Side-chain substitutions in a nanobody directed against a halobacterial PemK/MazF family toxin

The target was a type II toxin-antitoxin system PemK/MazF family toxin from Halobacteria.

Target sequence: MAYPQSAIVIAEDPFGNAPKRPYLILSNDHVPFYGQEYIAVVITTTARTEAIELTTNRFEKGRLPQMSYVSPWSVLTLKDWMITKQPAKATDTTVDDVRQEMEAYLRTD

Starting nanobody, numbered sequentially along the chain: QVQLVESGGGLVQAGGSLRLSCAASESISSFKMMGWFRQAPGPEREFVATIVISNDKTYYRNSVKGRFTISRDNAKNTVYLQMNNMKPEDTAVYYCAAARRLGWFEAGDFDYWGQGTQVTVSS

Backbone model:
């Protein structure tokens, strides 16, 4: 089963800083190798001004155990085998907000 | 007011071992998880190890797996970090931490902190 855009998943931390952590799936089903690879952003408990706070209204389904933030600059390719579960799903509006912030960081001016 | 007191730090040669202790001022069964973080010059406190109190499930930073072991003794309200095969890069101030909720093992998931104990690994 492939993870759709806006899924909030628990997966291994490729940086080795924590055993497993949450990520927000940004990729749609057009990403190369859909079902095996995903474009994702890190979800953290560290509050930063630049991050998007995952308030209750940003969840379509499920929840995380504590107040969490999306870091739009912490983008990675997540392999399907790294994912262990999907505890939540964000709203489409949340994905749009994250995408817009990420695009601002990638703009060439 | 929860207090956590670390002990057991010191100087050790590379390849050596140390055991850190963290004594809590209340029953550790009141917490959901307890763990160890460390801070070397430069970056923020980094995760080392966590134990989930209800089931003793343990989690480790990849660079310490197989070398460090977290454990607890409920009768003494104490959590331990056994550090074996120590390397110079393990040199840091080690902090004990505790939380009344489960989380993702980030510093922000922990509510209570000790004052830290210095660990120095000489080459």
């Amino acid at each position: 089963m492939a993870y759709p855009q806006s899924a909030i998943v628990i997966a291994e931390d490729p940086f080795g800083n924590a055993p497993k952590r949450p990520y927000l799936i940004l990729s749609n089903d057009h990403v190369p190798f859909y079902g095996q690879e995903y474009i994702a952003v890190v979800i953290t408990t560290t509050a930063r001004t630049e991050a998007i706070e995952l308030t209750t209204n940003r969840f379509e389904k499920g929840r995380l155990p504590q107040m969490s933030y999306v870091s739009p600059w912490s983008v990675l390719t997540l392999k399907d085998w790294m994912i262990t579960k999907q505890p939540a799903k964000a709203t489409d509006t949340t994905v749009d907000d994250v995408r817009q912030e990420m695009e601002a960081y990638l703009r060439t001016d | 007011q929860v207090q956590l007191v670390e002990s057991g730090g010191g100087l050790v040669q590379a390849g050596g071992s140390l055991r850190l202790s963290c004594a809590a001022s209340e029953s550790i069964s009141s917490f959901k998880m307890m763990g160890w973080f460390r801070q070397a010059p430069g970056p923020e406190r980094e995760f080392v190890a966590t134990i989930v109190i209800s089931n003793d499930k343990t989690y480790y930073r990849n660079s310490v797996k197989g070398r460090f072991t977290i454990s607890r003794d409920n009768a003494k309200n104490t959590v331990y970090l056994q550090m074996n095969n120590m390397k110079p890069e393990d040199t840091a101030v080690y902090y004990c931490a505790a939380a009344r909720r489960l989380g993702w093992f980030e510093a922000g998931d922990f509510d209570y902190w000790g004052q830290g104990t210095q660990v120095t690994v000489s080459s």

The structures and binding effects described here were computed, not measured, and are at best plausible estimates.

The first step changed arginine 101 to lysine and tryptophan 104 to methionine in CDR3 of the starting nanobody, the initial reference. Arg101 had hydrogen-bonded to the target's Gln66, while Trp104 lay against its Ile10, Pro22, Leu64 and Pro65. The variant ranked lower. It could not be placed reliably on the target, and either substitution might have been responsible.

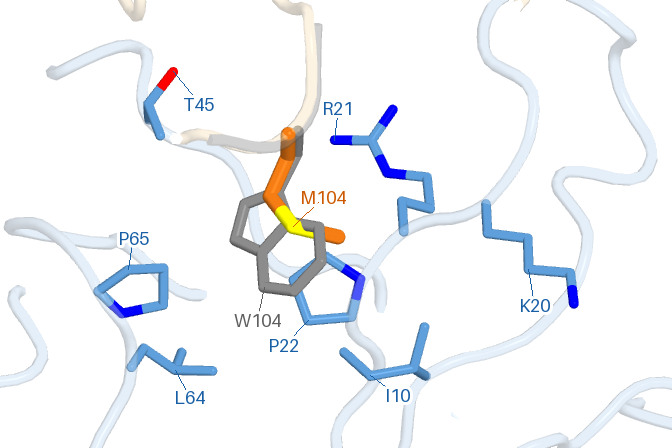
Tryptophan 104 to methionine, overlaid on the reference pose near Ile10, Pro22, Leu64 and Pro65, with the old side chain gray, the new one orange and target residues blue. Only one of the repeated predictions is pictured each time, with dashes for its possible hydrogen bonds; the description keeps to bonds found in a majority of the models.

Next, phenylalanine 105, a CDR3 residue resting on the target's Pro19, was changed to leucine. Predicted affinity was lower, and the binding pose became uncertain. Aromatic rings stack well against proline, and leucine probably could not supply the same flat surface.

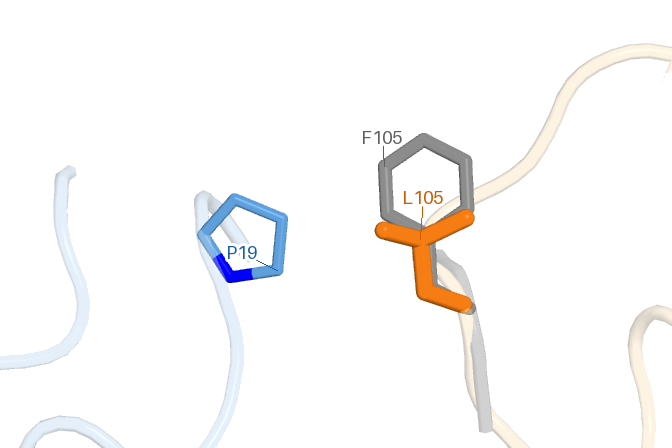
Phenylalanine 105 to leucine, beside the target's Pro19.

Leucine 102 to aspartate was then combined with tryptophan 104 to methionine. Leu102 had hydrogen-bonded through its backbone to the target's Gln66, and Trp104 covered the nonpolar patch around Pro22 and Pro65. This pair ranked below the reference and gave no dependable pose. Both substitutions removed hydrophobic bulk from CDR3, but their effects could not be separated.

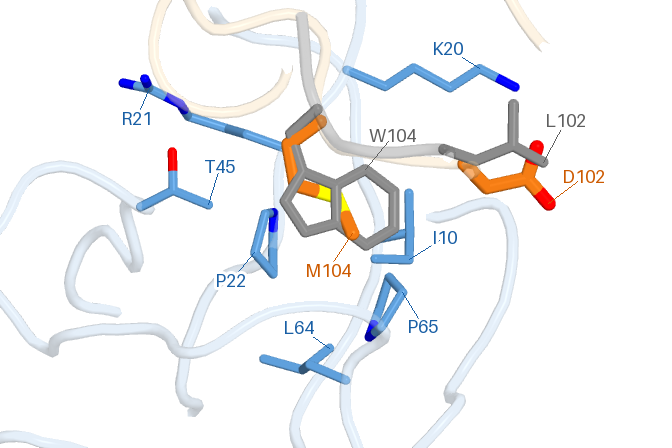
Leucine 102 to aspartate and tryptophan 104 to methionine, with the target's Ile10, Pro22, Leu64 and Pro65.

Tryptophan 104 to methionine was also paired with serine 54 to lysine, at a CDR2 position that had no consistent contact with the target. The ranking fell, and no clear binding mode emerged. Since only Trp104 had been part of the interface, the loss of its large ring was the likelier cause in this background.

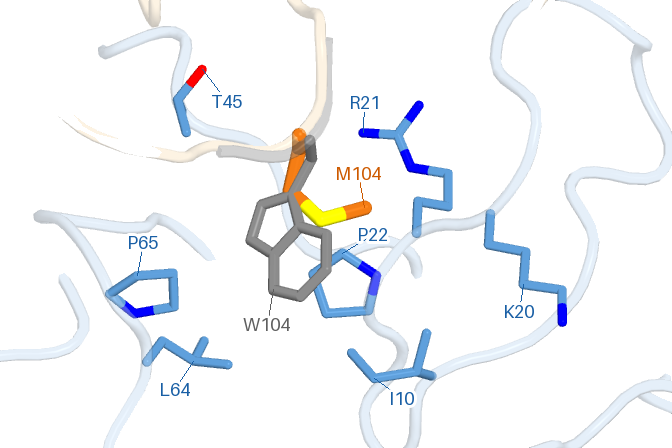
Tryptophan 104 to methionine, superimposed on the reference pose among the target's Ile10, Pro22, Leu64 and Pro65.

The following step changed both glutamate 106 and aspartate 109 of CDR3 to glutamine. Glu106 had formed a salt bridge with the target's Arg21 and hydrogen bonds with Thr44 and Thr45, while Asp109 lay against Thr45 and Gln66. Predicted affinity dropped, and the complex was poorly defined. Glutamine can hydrogen-bond but has no charge to offer Arg21, a plausible explanation, although position 109 may have contributed.

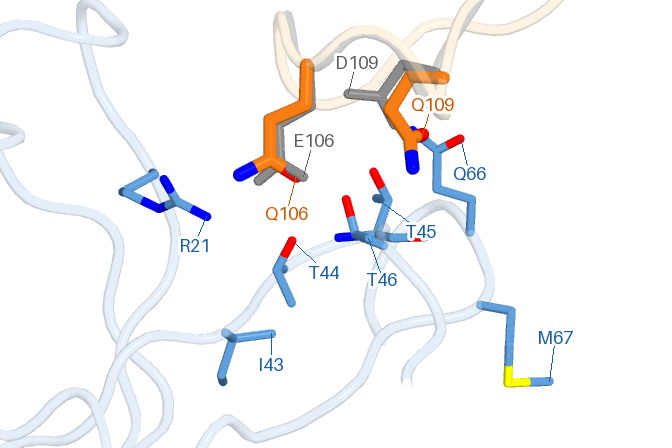
Glutamate 106 and aspartate 109 each to glutamine, overlaid on the reference pose near the target's Arg21, Thr44, Thr45 and Gln66.

Tyrosine 59 to phenylalanine in CDR2 accompanied arginine 101 to serine. Tyr59 had leaned on the target's Pro19, and Arg101 had reached Gln66. The design ranked lower, without a trustworthy pose. Serine may have been too short to reach Gln66, though a role for the missing tyrosine hydroxyl could not be excluded.

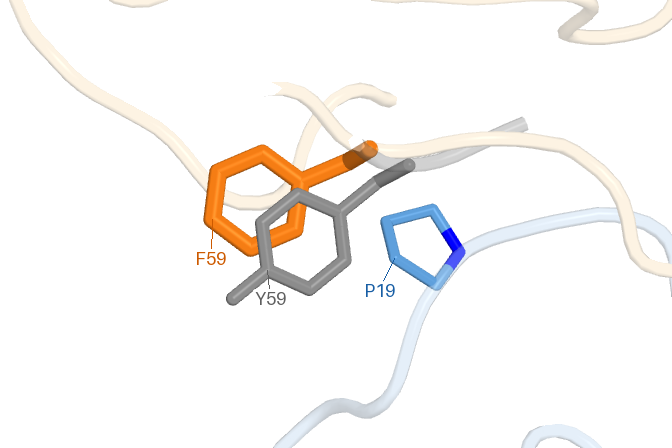
Tyrosine 59 to phenylalanine, next to the target's Pro19.

Glutamate 106 to leucine was tested with glycine 108 to glutamine. The glutamate was the partner of the target's Arg21, whereas Gly108, also in CDR3, only grazed Thr45 and Gln66. Predicted affinity was lower, and the nanobody's position was unresolved. Leucine could not satisfy a charged, polar site, and a side chain at 108 may have crowded the loop.

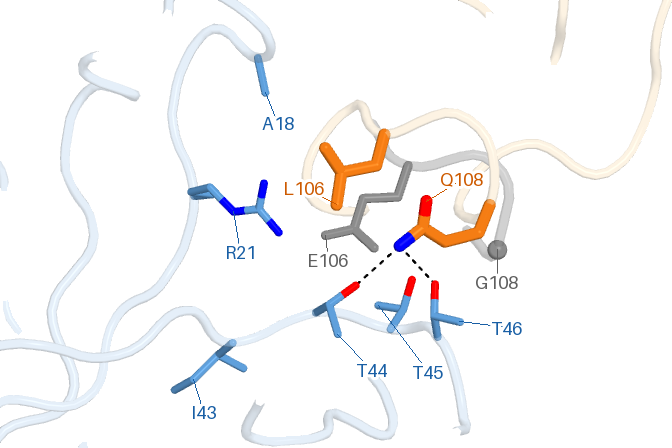
Glutamate 106 to leucine and glycine 108 to glutamine, with the target's Arg21, Thr44 and Thr45.

Another step changed tryptophan 104 to phenylalanine and glutamate 106 to histidine, altering the residues that faced the target's nonpolar patch and Arg21, respectively. The reference again ranked higher. No reliable contacts could be read from the variant, but a smaller ring and the loss of a negative charge were both possible causes.

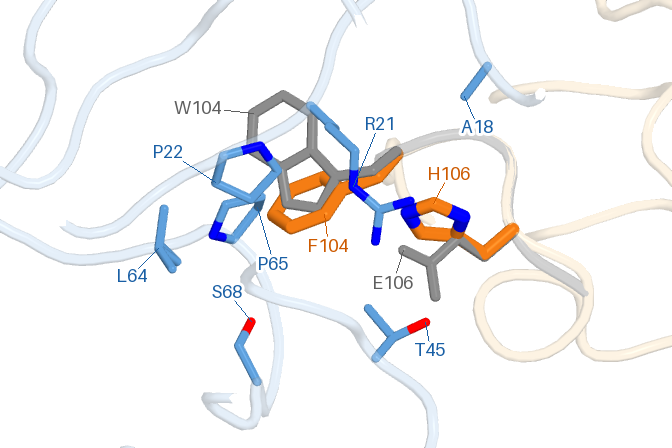
Tryptophan 104 to phenylalanine and glutamate 106 to histidine, laid onto the reference pose near the target's Arg21, Pro22, Leu64 and Pro65.

Arginine 101 to lysine and leucine 102 to aspartate were then made together. Both original residues had hydrogen-bonded to the target's Gln66, Leu102 through its backbone. This variant ranked higher and became the reference. Lys101 only brushed Pro65 and Gln66, Asp102 rested against Pro65, and the nanobody's Asp109 gained a backbone hydrogen bond to Gln66. The loop may have settled more favorably, although these contacts did not clearly explain the gain. Each substitution had earlier ranked lower alongside Met104, so those results had been a poor guide to this pairing.

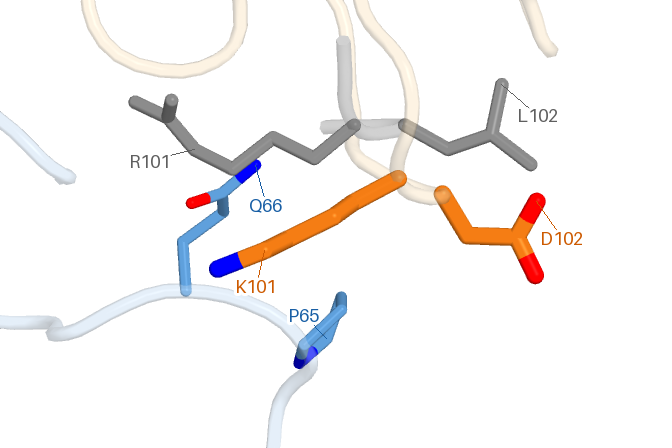
Arginine 101 to lysine and leucine 102 to aspartate, beside the target's Pro65 and Gln66.

On this background, glutamate 106, still bound to the target's Arg21, Thr44 and Thr45, was changed to tyrosine. Predicted affinity was far lower, and the pose was no longer credible. As a single substitution, this tied the loss to position 106, where a bulky neutral ring presumably could not replace a carboxylate next to arginine.

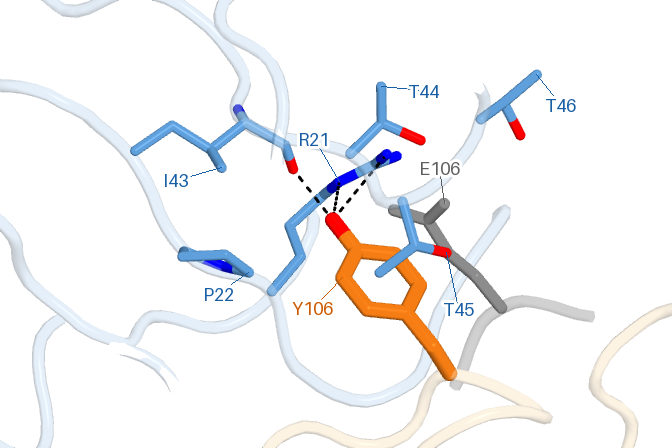
Glutamate 106 to tyrosine, with the target's Arg21, Pro22, Thr44 and Thr45.

Tryptophan 104 to tyrosine came next, together with glutamate 106 to serine. Trp104 now touched the target's Arg21 as well as the nonpolar patch, and Glu106 held the salt bridge. The pair ranked far lower and yielded no settled complex. Serine lacked the reach and charge of glutamate, which may have been enough, leaving the effect of tyrosine unknown.

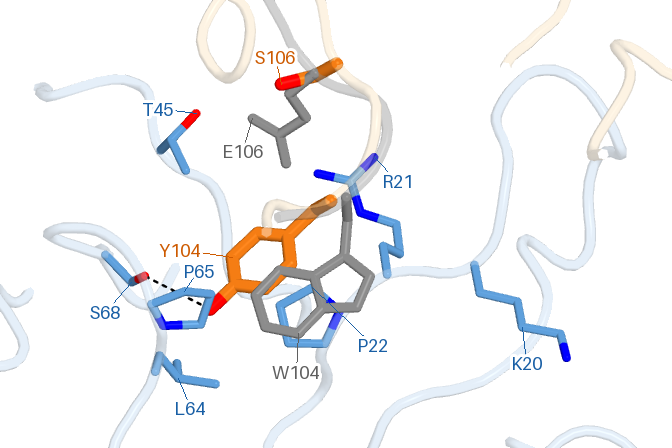
Tryptophan 104 to tyrosine and glutamate 106 to serine, near the target's Arg21, Pro22, Thr45 and Pro65.

Tryptophan 104 to valine, made alone, replaced the ring that spanned the target's Ile10, Arg21, Pro22, Leu64 and Pro65. The ranking fell steeply, with no convincing pose. Valine is hydrophobic but short and branched, and it probably could not reach across the patch.

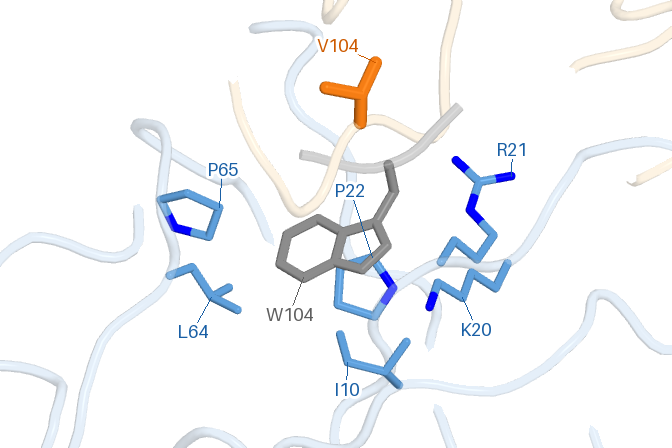
Tryptophan 104 to valine, facing the target's Ile10, Pro22, Leu64 and Pro65.

In CDR2, tyrosine 59 was changed to tryptophan at its contact with the target's Pro19. The variant had lower predicted affinity and an uncertain orientation. An aromatic ring was thus not sufficient, and the larger indole may have fitted poorly against the proline-bearing loop.

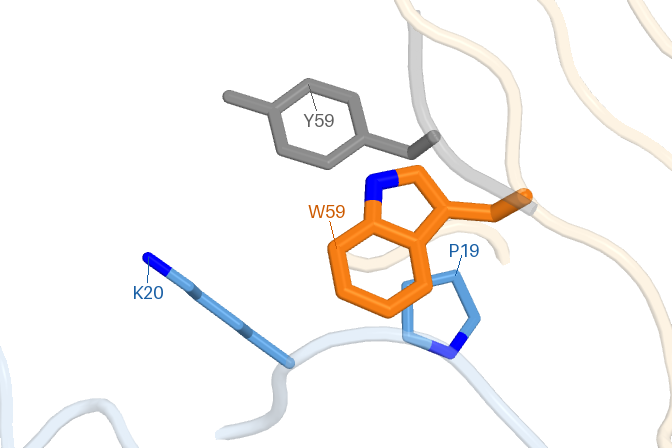
Tyrosine 59 to tryptophan, beside the target's Pro19 and Lys20.

Aspartate 56 to glycine was combined with aspartate 109 to methionine. Asp56, in CDR2, had no stable target contact, while the backbone of Asp109 hydrogen-bonded to the target's Gln66. The design ranked far higher and was adopted as the reference. Gly56 made no steady contact either, and Met109 lay against Gln66. Lys101 now pressed on Pro65, and Trp104 and Glu106 on Thr45, although Trp104 left Ile10 and Glu106 lost a hydrogen bond to Thr45. Methionine may have improved packing, and shedding negative charge may have helped against this acidic target, but neither substitution was tested alone.

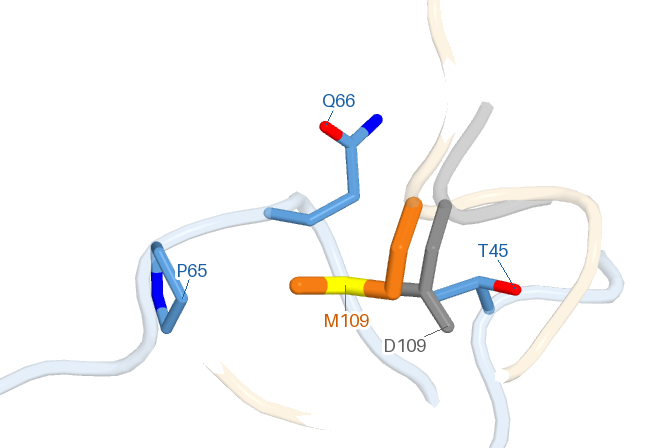
Aspartate 109 to methionine, with the target's Thr45, Pro65 and Gln66.

The next step changed tyrosine 59 to arginine and glycine 108 to proline. The tyrosine had rested on the target's Pro19, and the glycine lay lightly against Thr45 and Gln66. Predicted affinity fell sharply, and no pose could be assigned with confidence. Arginine removed the ring from Pro19 and proline would have constrained the CDR3 backbone, so either could account for the loss.

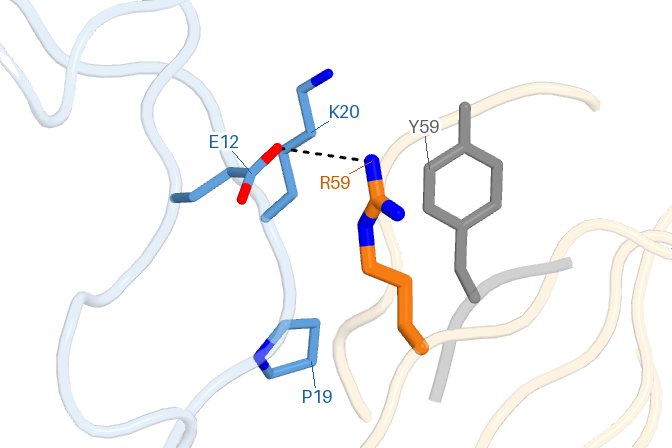
Tyrosine 59 to arginine, near the target's Glu12, Pro19 and Lys20.

Aspartate 102 to glutamine was paired with glycine 108 to alanine. Both residues had made only glancing contacts, Asp102 with the target's Pro65 and Gly108 with Thr45 and Gln66. The variant ranked far below the reference, with its placement in doubt. Such light contacts did not explain so large a fall, though the loop's shape may have depended on either residue.

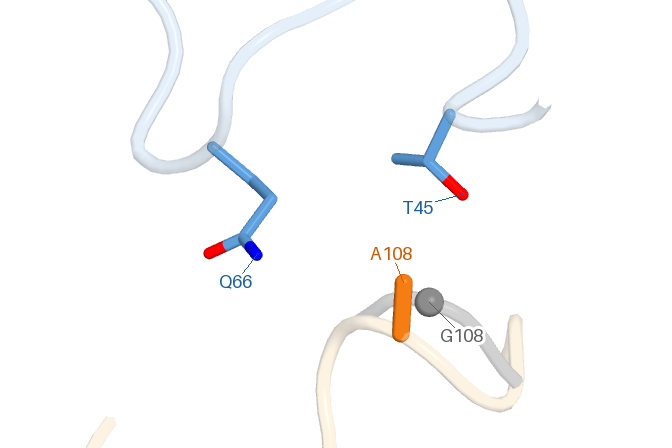
Glycine 108 to alanine, beside the target's Thr45 and Gln66.

Tryptophan 104 to methionine was then made on its own. In the current reference, the tryptophan touched the target's Lys20, Arg21, Pro22, Thr45, Leu64 and Pro65. Predicted affinity was higher, and the substitution was carried forward. Met104 packed against Ile10, Pro22 and Pro65. The nanobody's Phe105 gained a backbone-to-backbone hydrogen bond with Lys20, and Gly108 a backbone hydrogen bond to Thr45. Glu106 moved against Pro22 and kept its salt bridge, but gave up Thr44 and its bond to the Thr45 backbone. A long, flexible side chain may have let the loop sit closer while still covering the patch. Because Met104 had appeared in lower-ranked variants of the starting design, its benefit probably depended on the substitutions accepted since.

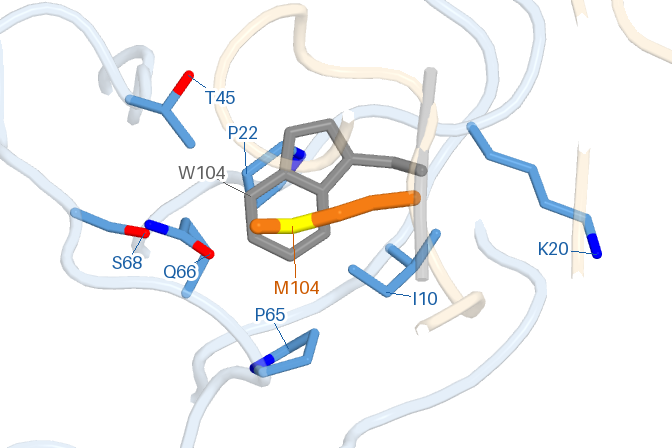
Tryptophan 104 to methionine, among the target's Ile10, Lys20, Pro22, Thr45 and Pro65.

Serine 54 to lysine was likewise made alone, at a CDR2 position still without a steady target contact. The ranking was essentially unchanged, and the reference was retained. Lys54 found no lasting partner either, which suggested that it had contributed little to the earlier loss with Met104.

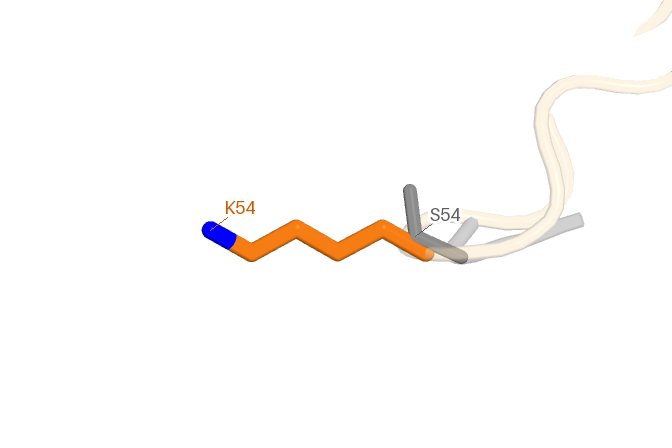
Serine 54 to lysine, with no target residue near enough to be drawn.

Glycine 108, whose backbone now hydrogen-bonded to the target's Thr45, was changed to histidine. The design ranked far lower and lacked a well-defined pose. In keeping with the variants carrying glutamine, proline or alanine here, the loop probably needed glycine's small size or backbone freedom to approach Thr45.

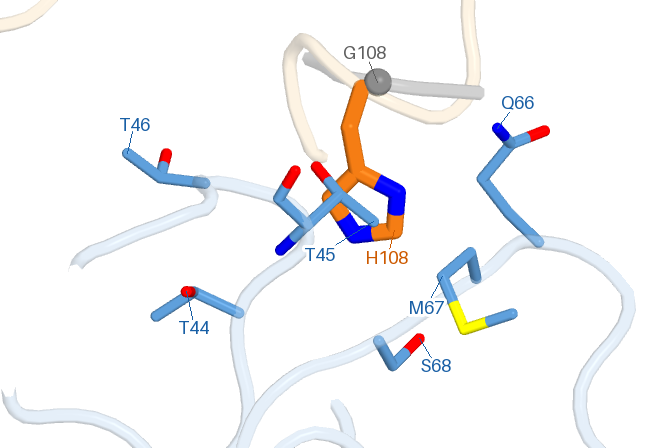
Glycine 108 to histidine, overlaid on the reference pose near the target's Thr44, Thr45 and Gln66.

The best design overall carried Gly56, Lys101, Asp102, Met104 and Met109. It ranked far higher than the starting nanobody, and its interface was predicted with confidence.

Final sequence: QVQLVESGGGLVQAGGSLRLSCAASESISSFKMMGWFRQAPGPEREFVATIVISNGKTYYRNSVKGRFTISRDNAKNTVYLQMNNMKPEDTAVYYCAAARKDGMFEAGMFDYWGQGTQVTVSS

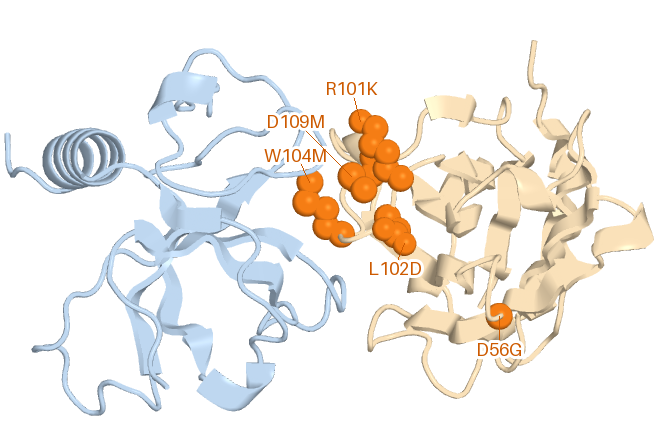
The final complex, with the target pale blue, the nanobody pale orange and the side chains differing from the start shown as orange spheres.

Taken together, the predictions favored a binder that engaged this target mainly through CDR3. Glutamate at 106 paired with the target's Arg21, and every variant lacking it ranked lower. Position 104 called for a hydrophobic side chain long enough to cover Ile10, Pro22 and Pro65, with methionine preferred to tryptophan only once the other substitutions were in place. The nanobody's Phe105 and Tyr59 supplied aromatic faces for the target's Pro19 and Lys20, while Gly108 brought the backbone up to Thr45.

Around the target's Pro65 and Gln66, the favored arrangement had Lys101 hydrogen-bonding to both and Met109 packing on the proline. These arrived with Asp102 and Gly56, respectively, so their individual contributions remained unknown. The framework residues Phe47, Arg61 and Asn62 met the target loop from Gly16 to Pro19 but were never varied, and position 54 tolerated lysine without benefit. The predictions argued against removing the charge at 106, adding a side chain at 108, shortening 104 to valine, replacing the ring at 105 with leucine or enlarging the ring at 59.